# Fitting an antibody Fv to an SCP-2 family protein

This site on an SCP-2 sterol transfer family protein from Actinocorallia posed a mixed chemical problem. Its helices presented nonpolar methionine, alanine and leucine side chains, while its loops presented acidic groups and the backbone around several glycines. A binder had to accommodate both kinds of surface.

Target sequence: MAKHAFLSAAWLDAVDALRPEWPEPPAELAGLLINLIVKGGPDGDVQVHTNSGVVARGLDASATTTVTVPFEVAERLYVKNDPSLVMTAIMSGDLTIEGDSAQVMALIGVQGEPTAEQLAFQRKIQDLTA

Starting Fv: VH: QVQLQESGPGLVKPSETLSLTCTVSGFSMRGYLWHWVRQAPGKGLEWLGVINSRGNTFYNTPFTSRLTISVDTSKNQFSLKLSSVTAADTAVYYCARSDALMDVHWGQGTLVTVSS VL: EIVLTQSPDFQSVTPKEKVTITCRASQSIRKVLHWYQQKPDQSPKLLIKHASTLLSGIPSRFSGSGSGTDFTLTINSLEAEDAATYYCQQTYSFPFTFGQGTKLEIK

Predicted complex (target, then binder):
Amino acid sequence: MAKHAFLSAAWLDAVDALRPEWPEPPAELAGLLINLIVKGGPDGDVQVHTNSGVVARGLDASATTTVTVPFEVAERLYVKNDPSLVMTAIMSGDLTIEGDSAQVMALIGVQGEPTAEQLAFQRKIQDLTA
Amino acid sequence: QVQLQESGPGLVKPSETLSLTCTVSGFSMRGYLWHWVRQAPGKGLEWLGVINSRGNTFYNTPFTSRLTISVDTSKNQFSLKLSSVTAADTAVYYCARSDALMDVHWGQGTLVTVSS
Amino acid sequence: EIVLTQSPDFQSVTPKEKVTITCRASQSIRKVLHWYQQKPDQSPKLLIKHASTLLSGIPSRFSGSGSGTDFTLTINSLEAEDAATYYCQQTYSFPFTFGQGTKLEIK
């Protein structure tokens, strides 16, 4: 399986190709749209959004929230399911929230164990990520 | 259906610590925001602060030195401690739950009177 | 901190008439503004979220509009049960804040 840099064009294409295999989202993520401006990655700044927890290319005009986030924080959270840097980045100002701050705060609090389907999907994301 | 119930002493002496607990039934605390809001008699709503199930908090600016909000997910409870109270802290205290889509549920409120 | 200023503070109105309550934010909050109704001795009840989305179970005579700094709650044909205090709230940024309230009475 080819591996792609997180958020590269090829990575986004590979994630989109997994669309038929997307698991049912957890209730706390179902229908949730959040825009992301990911700063300081190897290919520069990237504009993406999440739809029910899955990353897609570009900003979505329907989203009420835009998060500006450092590349390392985004990668650790999304690829490694590790939220440990998120609050530090908020407190330092490296992560900023424009829009519905309640949405972001609620999502940081998610601790539930993923379903077997979600774990399998997370492994597919990890497998395609350099 | 979620139910939220505030509990704690209804009378607190000046300079002491106001302590309240909100007990949540029917729902897990994961994926929600847990708020404390108060309302002094005849006055408007005042947002005090919020906690999520991981224990991350934000407090309203006037309360950052006096307010502690904590969560115990094993008991489905979150709590408020407000230190060094005065008569100005007399209010109905509400707990509330919200989610990322702004689905909101409120407790019934409990009056706390600060008096000698 | 984002200050929300409501207008008017108080309004006495005739049943079946249209009522308009405004909320102004001290800076843009896009559409992240919510409207609550509170009747005496009751908890607040969310009517409208994100400026214009009417909650399930809320009568269609209630509507909301606005974006940026200026927001409006409209009651198209006031009913006696609508006598209450109305609050706007923003959850755009911490700390979350409420407007000072608009008390609505029926003539």

Binder residues are marked VH or VL and numbered sequentially along each chain, not by an antibody scheme. All structures and outcomes here were computed from predicted interfaces, not measured. Each trial mutated the best design so far, called the parent.

## Trial 1: VL Y92H + F94I

In CDR-L3, VL Tyr92 lay against target Glu98 and Gly99 and hydrogen-bonded through its backbone to Ser101, while VL Phe94 touched target Ser101 and Met105. Checked in silico, the pair looked like a large downgrade. No reliable pose emerged, possibly because the smaller side chains no longer seated the loop.

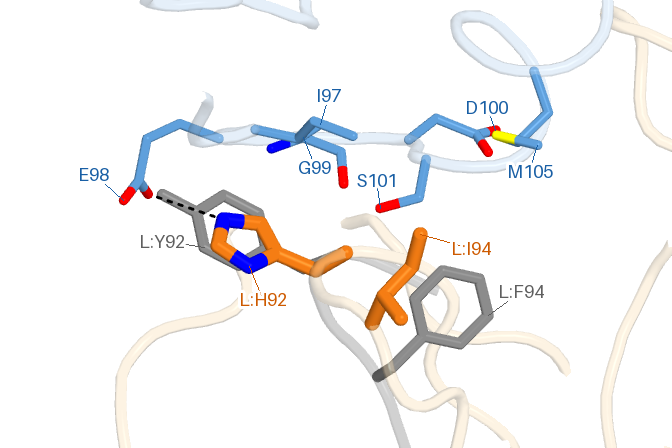
VL Y92H + F94I near target Glu98, Ser101 and Met105, with old side chains gray, new ones orange and target residues blue. Dashes in these pictures mark polar contacts in a single prediction; the discussion ignores those that don't recur across predictions.

## Trial 2: VL T91R + Y92P

VL Thr91 touched target Ala102 and, like VL Tyr92, shared a backbone hydrogen bond with target Ser101. The mutations were predicted to be a major setback. The complex could not be placed with confidence. Proline restricts the backbone and lacks an amide hydrogen, and arginine is bulky, so either could have disrupted that pairing.

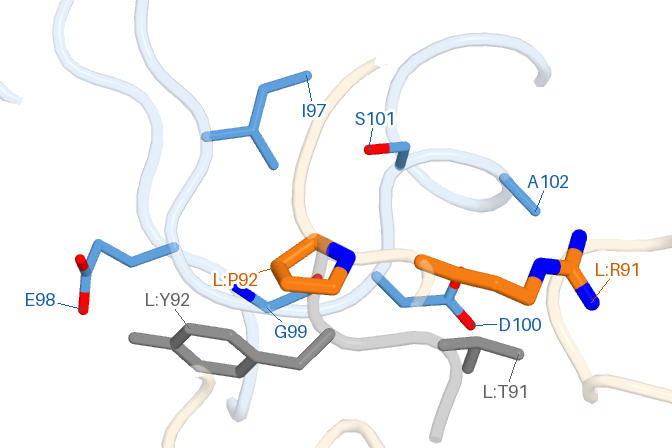
VL T91R + Y92P beside target Ile97 through Ala102.

## Trial 3: VH G31A

VH Gly31, in CDR-H1, only grazed target Glu28, Ala106, Gly109 and Val110. The computed verdict on alanine was beneficial. VH Ala31 rested against target Glu28, suggesting that its methyl group filled a small gap. The mutation entered the parent.

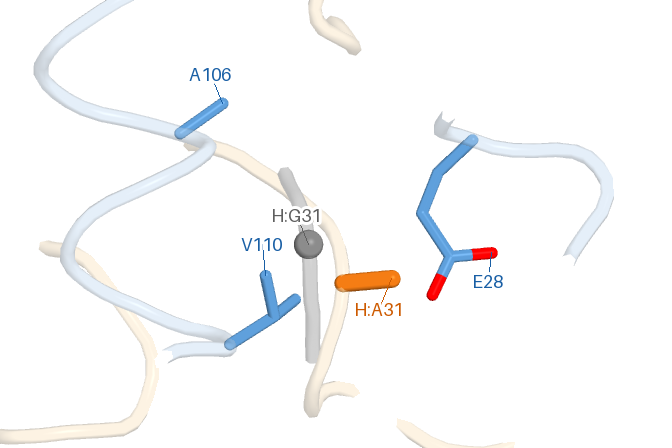
VH G31A with target Glu28, Ala106 and Val110.

## Trial 4: VH R30K + R54N

VH Arg30 formed a salt bridge with target Glu28, and VH Arg54, in CDR-H2, leaned on target Pro83 and Gly109. With both replaced, the Fv was predicted to bind worse. VH Lys30 lost the bridge and only brushed target Gly109 and Gln111, while VH Asn54 gained a hydrogen bond to the backbone of target Ile108. These opposing changes did not reveal which mutation was responsible, and neither was kept.

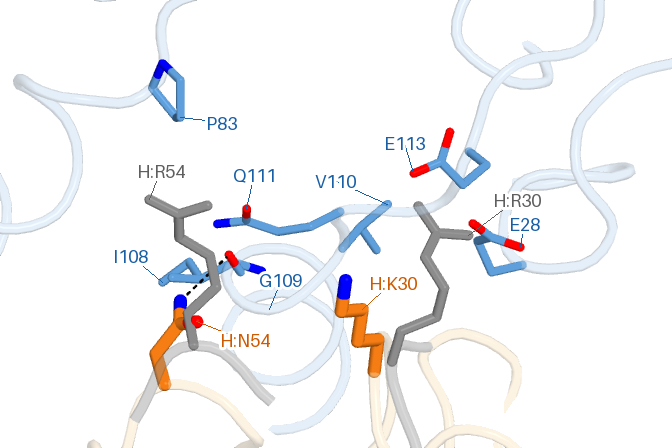
VH R30K + R54N with target Glu28, Pro83, Ile108 and Gly109.

## Trial 5: VH S53Y

VH Ser53, in CDR-H2, hydrogen-bonded to the backbone of target Gly109. Tyrosine sharply weakened the predicted affinity. The model gave no dependable pose, probably because a large ring could not fit so near the target backbone.

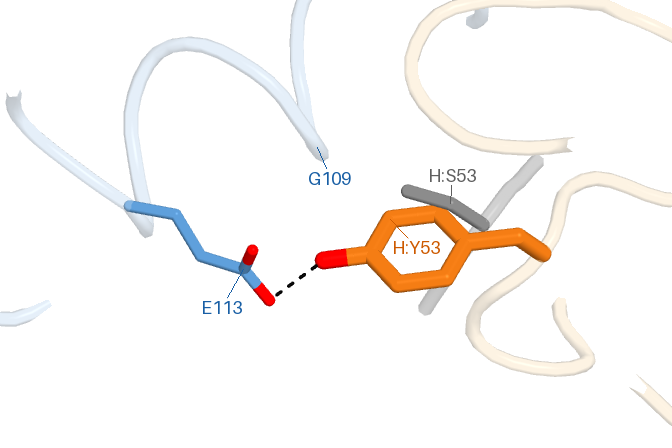
VH S53Y with target Gly109 and Glu113.

## Trial 6: VH S53T + VL S93H

The parent still had the bond from VH Ser53 to target Gly109, while VL Ser93, in CDR-L3, scarcely reached target Ser101. In silico, this pair looked like a downgrade. VH Thr53 lost the hydrogen bond, although VL His93 made one to the backbone of target Ile97. Threonine's extra methyl may have displaced its hydroxyl, but that mutation was not tested alone.

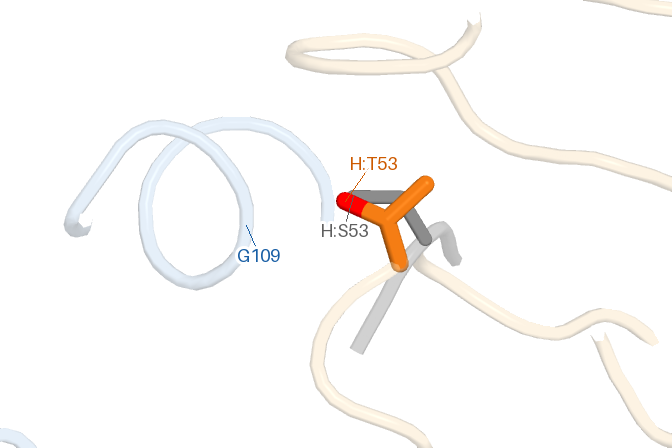
VH S53T beside target Gly109.

## Trial 7: VH L101M + VL R30Y

VH Leu101, in CDR-H3, lightly touched target Ala27, Ala30 and Leu32. VL Arg30, in CDR-L1, hydrogen-bonded to the backbone of target Thr64. By prediction, changing both was a severe setback, with no trustworthy pose. Removing a positive hydrogen-bond donor near an acidic surface was one plausible cause, though the methionine could also have contributed.

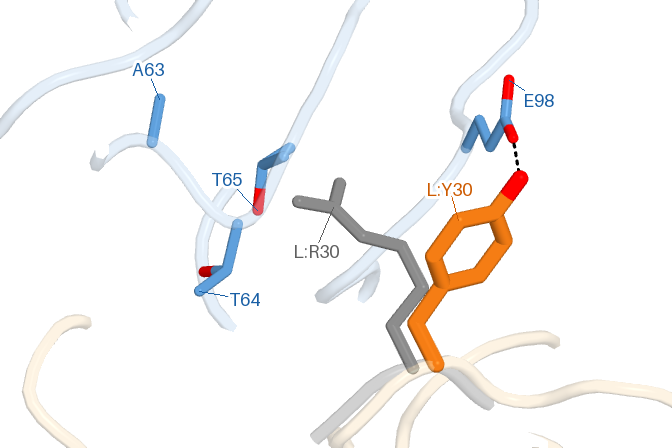
VL R30Y with target Ala63, Thr64, Thr65 and Glu98.

## Trial 8: VH F58D + VL T91I

VH Phe58, in CDR-H2, covered target Met87 and Met105, and VL Thr91 met target Ser101 and Ala102. The modelled verdict was strongly detrimental, and the binding geometry became uncertain. Aspartate would put a charge against two nonpolar methionines, while isoleucine would add bulk and remove a hydroxyl beside the backbone pairing. Either could have accounted for the loss.

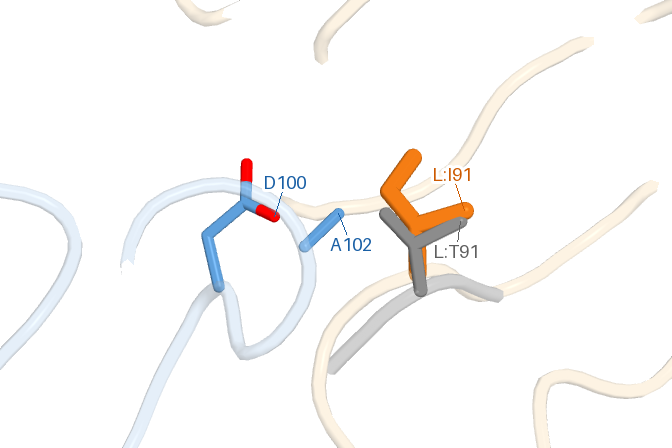
VL T91I, laid onto the parent's pose, with target Asp100 and Ala102.

## Trial 9: VL F96Y

VL Phe96, in CDR-L3, sat against target Ser101 and Ala102. With tyrosine there, the Fv was expected to bind far worse, and no convincing pose was found. Since only a hydroxyl was added, the ring probably occupied a snug space with little tolerance for a polar group.

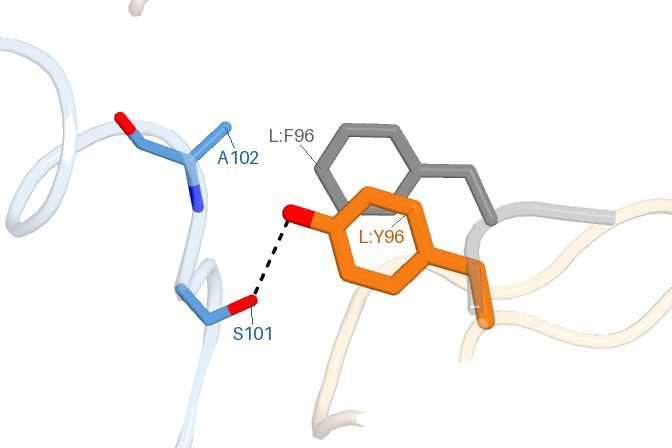
VL F96Y with target Ser101 and Ala102.

## Trial 10: VH L33Y + VL F96V

VH Leu33, in CDR-H1, contacted the target helix at Ala102, Met105 and Ala106, sharing Ala102 with VL Phe96. Together the mutations greatly weakened the computed affinity. New contacts could not be assigned reliably. Tyrosine may have crowded the helix, or valine may have left a hollow where the ring had been.

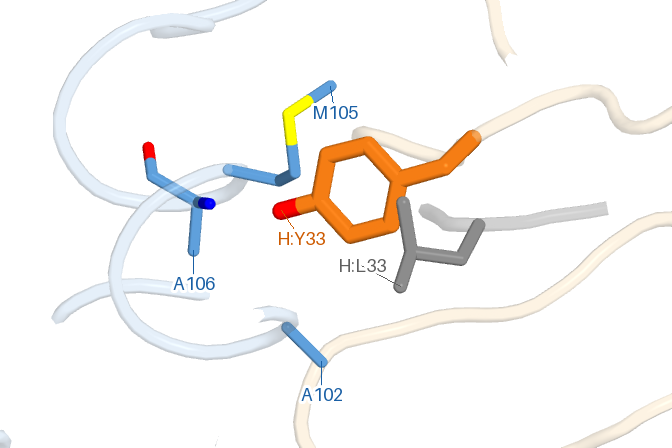
VH L33Y with target Ala102, Met105 and Ala106.

## Trial 11: VH L33M + VL Y92K

VH Leu33 lay on that same helical face, and VL Tyr92 ran along target Glu98, Gly99 and Ser101. Checked computationally, the variant looked like a steep downgrade, without a settled pose. Methionine remained nonpolar and lysine offered a charge opposite to target Glu98, so the result hinted that shape mattered at one or both positions.

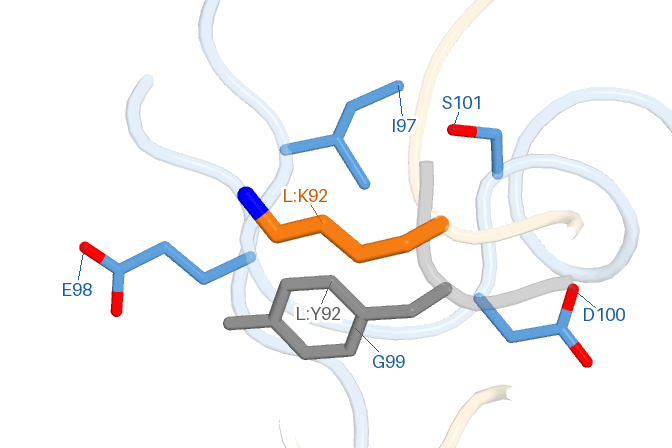
VL Y92K beside target Ile97 through Ser101.

## Trial 12: VH R30G + N56I

VH Arg30 still held its salt bridge to target Glu28, and VH Asn56, in CDR-H2, touched target Met87. The pair was predicted to be an improvement and was carried forward.

VH Ile56 reached target Val86, Met87 and Met105, while VH Gly30 merely skimmed target Gly109 and Val110. VH Phe58 shifted from target Met87 to Ile90. VH Ala100 and Leu101 settled against target Glu28, with VH Ala100 giving up its packing against target Gln103. Better coverage of the nonpolar patch was a likely reason, though neither mutation was isolated. The salt bridge appeared dispensable in this setting.

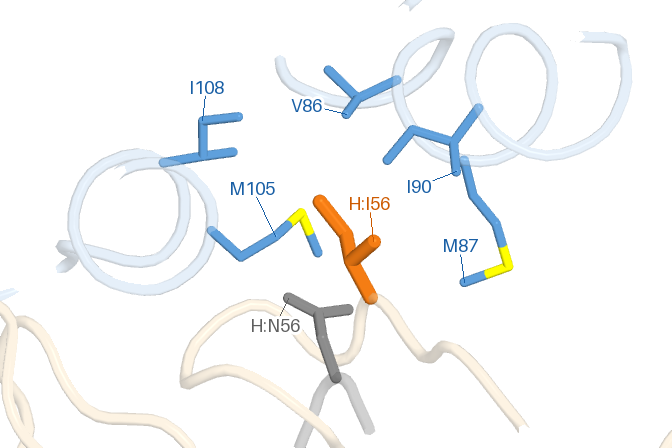
VH N56I with target Val86, Met87, Ile90 and Met105.

## Trial 13: VH Y32A + A100Y

VH Tyr32, in CDR-H1, made marginal contact with target Ala106. VH Ala100, in CDR-H3, touched target Glu28 and Leu107 and hydrogen-bonded through its backbone to Gln103. The computed verdict was heavily detrimental, and no credible pose remained. Tyrosine may have been too large for the alanine's niche, or removing the CDR-H1 ring may have loosened the loops.

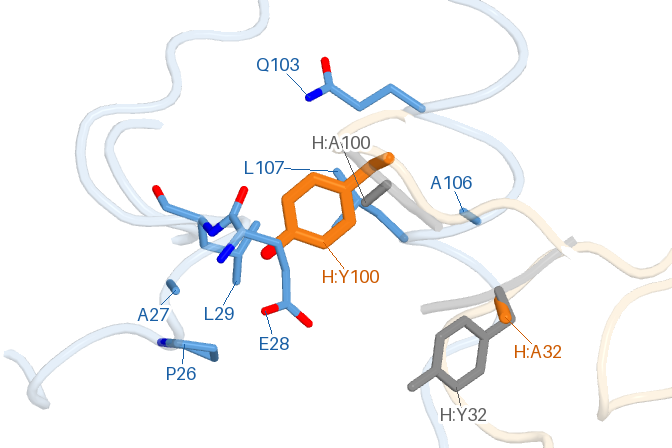
VH Y32A + A100Y, laid onto the parent's pose, with target Glu28, Gln103, Ala106 and Leu107.

## Trial 14: VH M29N + M102A

VH Met29, in CDR-H1, rested on target Gln111, whereas VH Met102, in CDR-H3, had no consistent target contact. With both replaced, the Fv was predicted to bind better and became the parent.

VH Asn29 only grazed target Val110 through Gly112, as VH Ala102 did target Asp100. Elsewhere, VH Leu101, VL Val32 and VL His50 gained contact with target Leu32, Gly99 and Thr64, respectively. VH Arg54 lost a hydrogen bond to target Asn81, and VH Ile56 and Phe58 released target Val86 and Ile90. The local contacts did not explain the gain, which may have come from the Fv resettling.

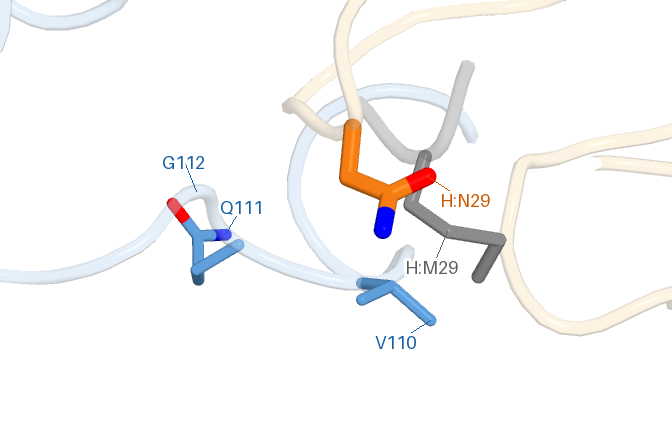
VH M29N with target Val110, Gln111 and Gly112.

## Trial 15: VH W34Y + R54S

VH Trp34, in CDR-H1, made no lasting contact with the target, and VH Arg54 lay against target Pro83 and Gly109. These mutations improved the predicted affinity, and both were kept.

VH Ser54 touched target Gly109 and hydrogen-bonded to the backbone of Ile108, which VH Asn52 now bonded too. VH Ala31 gained contact with target Ala106, and VH Ile56 with target Pro83. A short polar residue plausibly let CDR-H2 approach the target backbone. VH Tyr34 made no steady contact either, but could have acted indirectly.

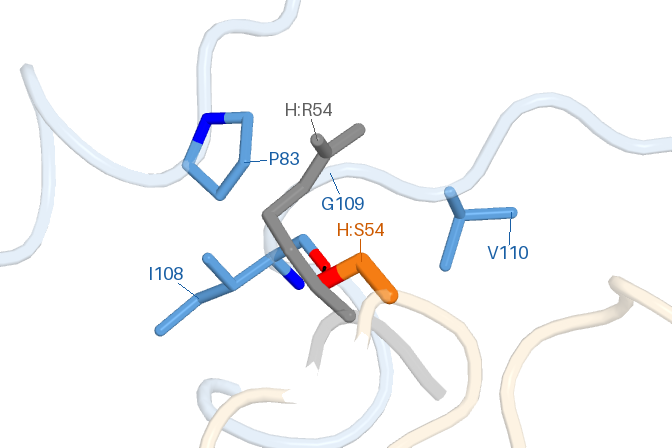
VH R54S with target Pro83, Ile108, Gly109 and Val110.

## Trial 16: VL F96R

In this parent, VL Phe96 contacted target Ala102. Checked in silico, arginine looked like a large downgrade, and the pose was no longer well defined. As with tyrosine, a longer, more polar side chain probably suited this close nonpolar contact poorly. The parent was retained.

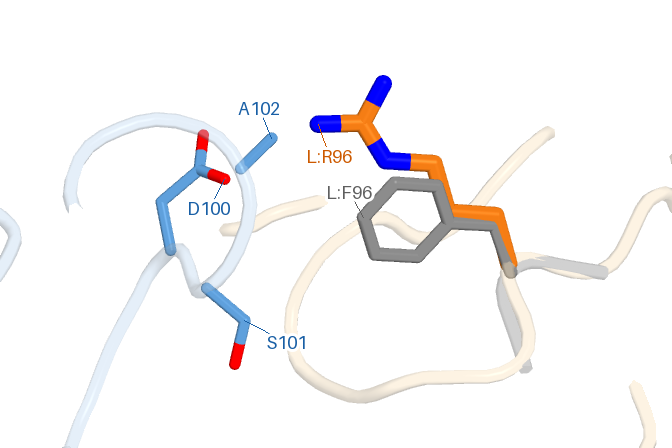
VL F96R, laid onto the parent's pose, with target Asp100, Ser101 and Ala102.

## The resulting design

The best design came from trial 15 and carried VH M29N + R30G + G31A + W34Y + R54S + N56I + M102A, with VL unchanged. It was predicted to bind far better than the starting Fv, through a confidently modelled interface.

Final Fv: VH: QVQLQESGPGLVKPSETLSLTCTVSGFSNGAYLYHWVRQAPGKGLEWLGVINSSGITFYNTPFTSRLTISVDTSKNQFSLKLSSVTAADTAVYYCARSDALADVHWGQGTLVTVSS VL: EIVLTQSPDFQSVTPKEKVTITCRASQSIRKVLHWYQQKPDQSPKLLIKHASTLLSGIPSRFSGSGSGTDFTLTINSLEAEDAATYYCQQTYSFPFTFGQGTKLEIK

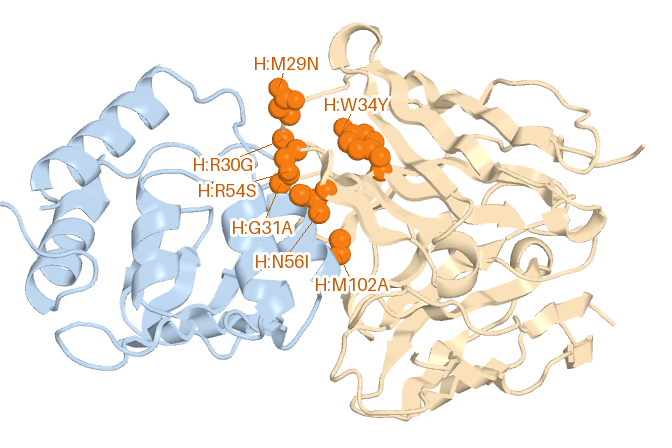
The final complex, with the target pale blue, the binder pale orange and side chains that differ from the start as orange spheres.

## What the predictions favored

The predictions favored nonpolar cover for the target helices: VH Leu33 and VL Phe96 around target Ala102, VL Phe94 on target Met105, and VH Ile56 and Phe58 over target Met87. Alanine suited VH position 31, the only gain traced to a single mutation. In CDR-H3, small VH Ala100 fitted against target Leu107, with VH Leu101 on target Leu32.

The target backbone called for close polar partners. VH Asn52 and Ser54 bonded to target Ile108, and the backbone of VL Thr91 and Tyr92 to target Ser101. On the acidic edge, VL Arg30 paired with target Glu98 and VL His50 with target Asp100, whereas target Glu28 needed no salt bridge.

The clearest things to avoid were a bulky ring at VH position 53 and added polarity or charge at VL position 96. Paired mutations also argued, less directly, against replacing VL Thr91, VL Tyr92 or VH Leu33, putting a charge at VH position 58, or enlarging VH Ala100.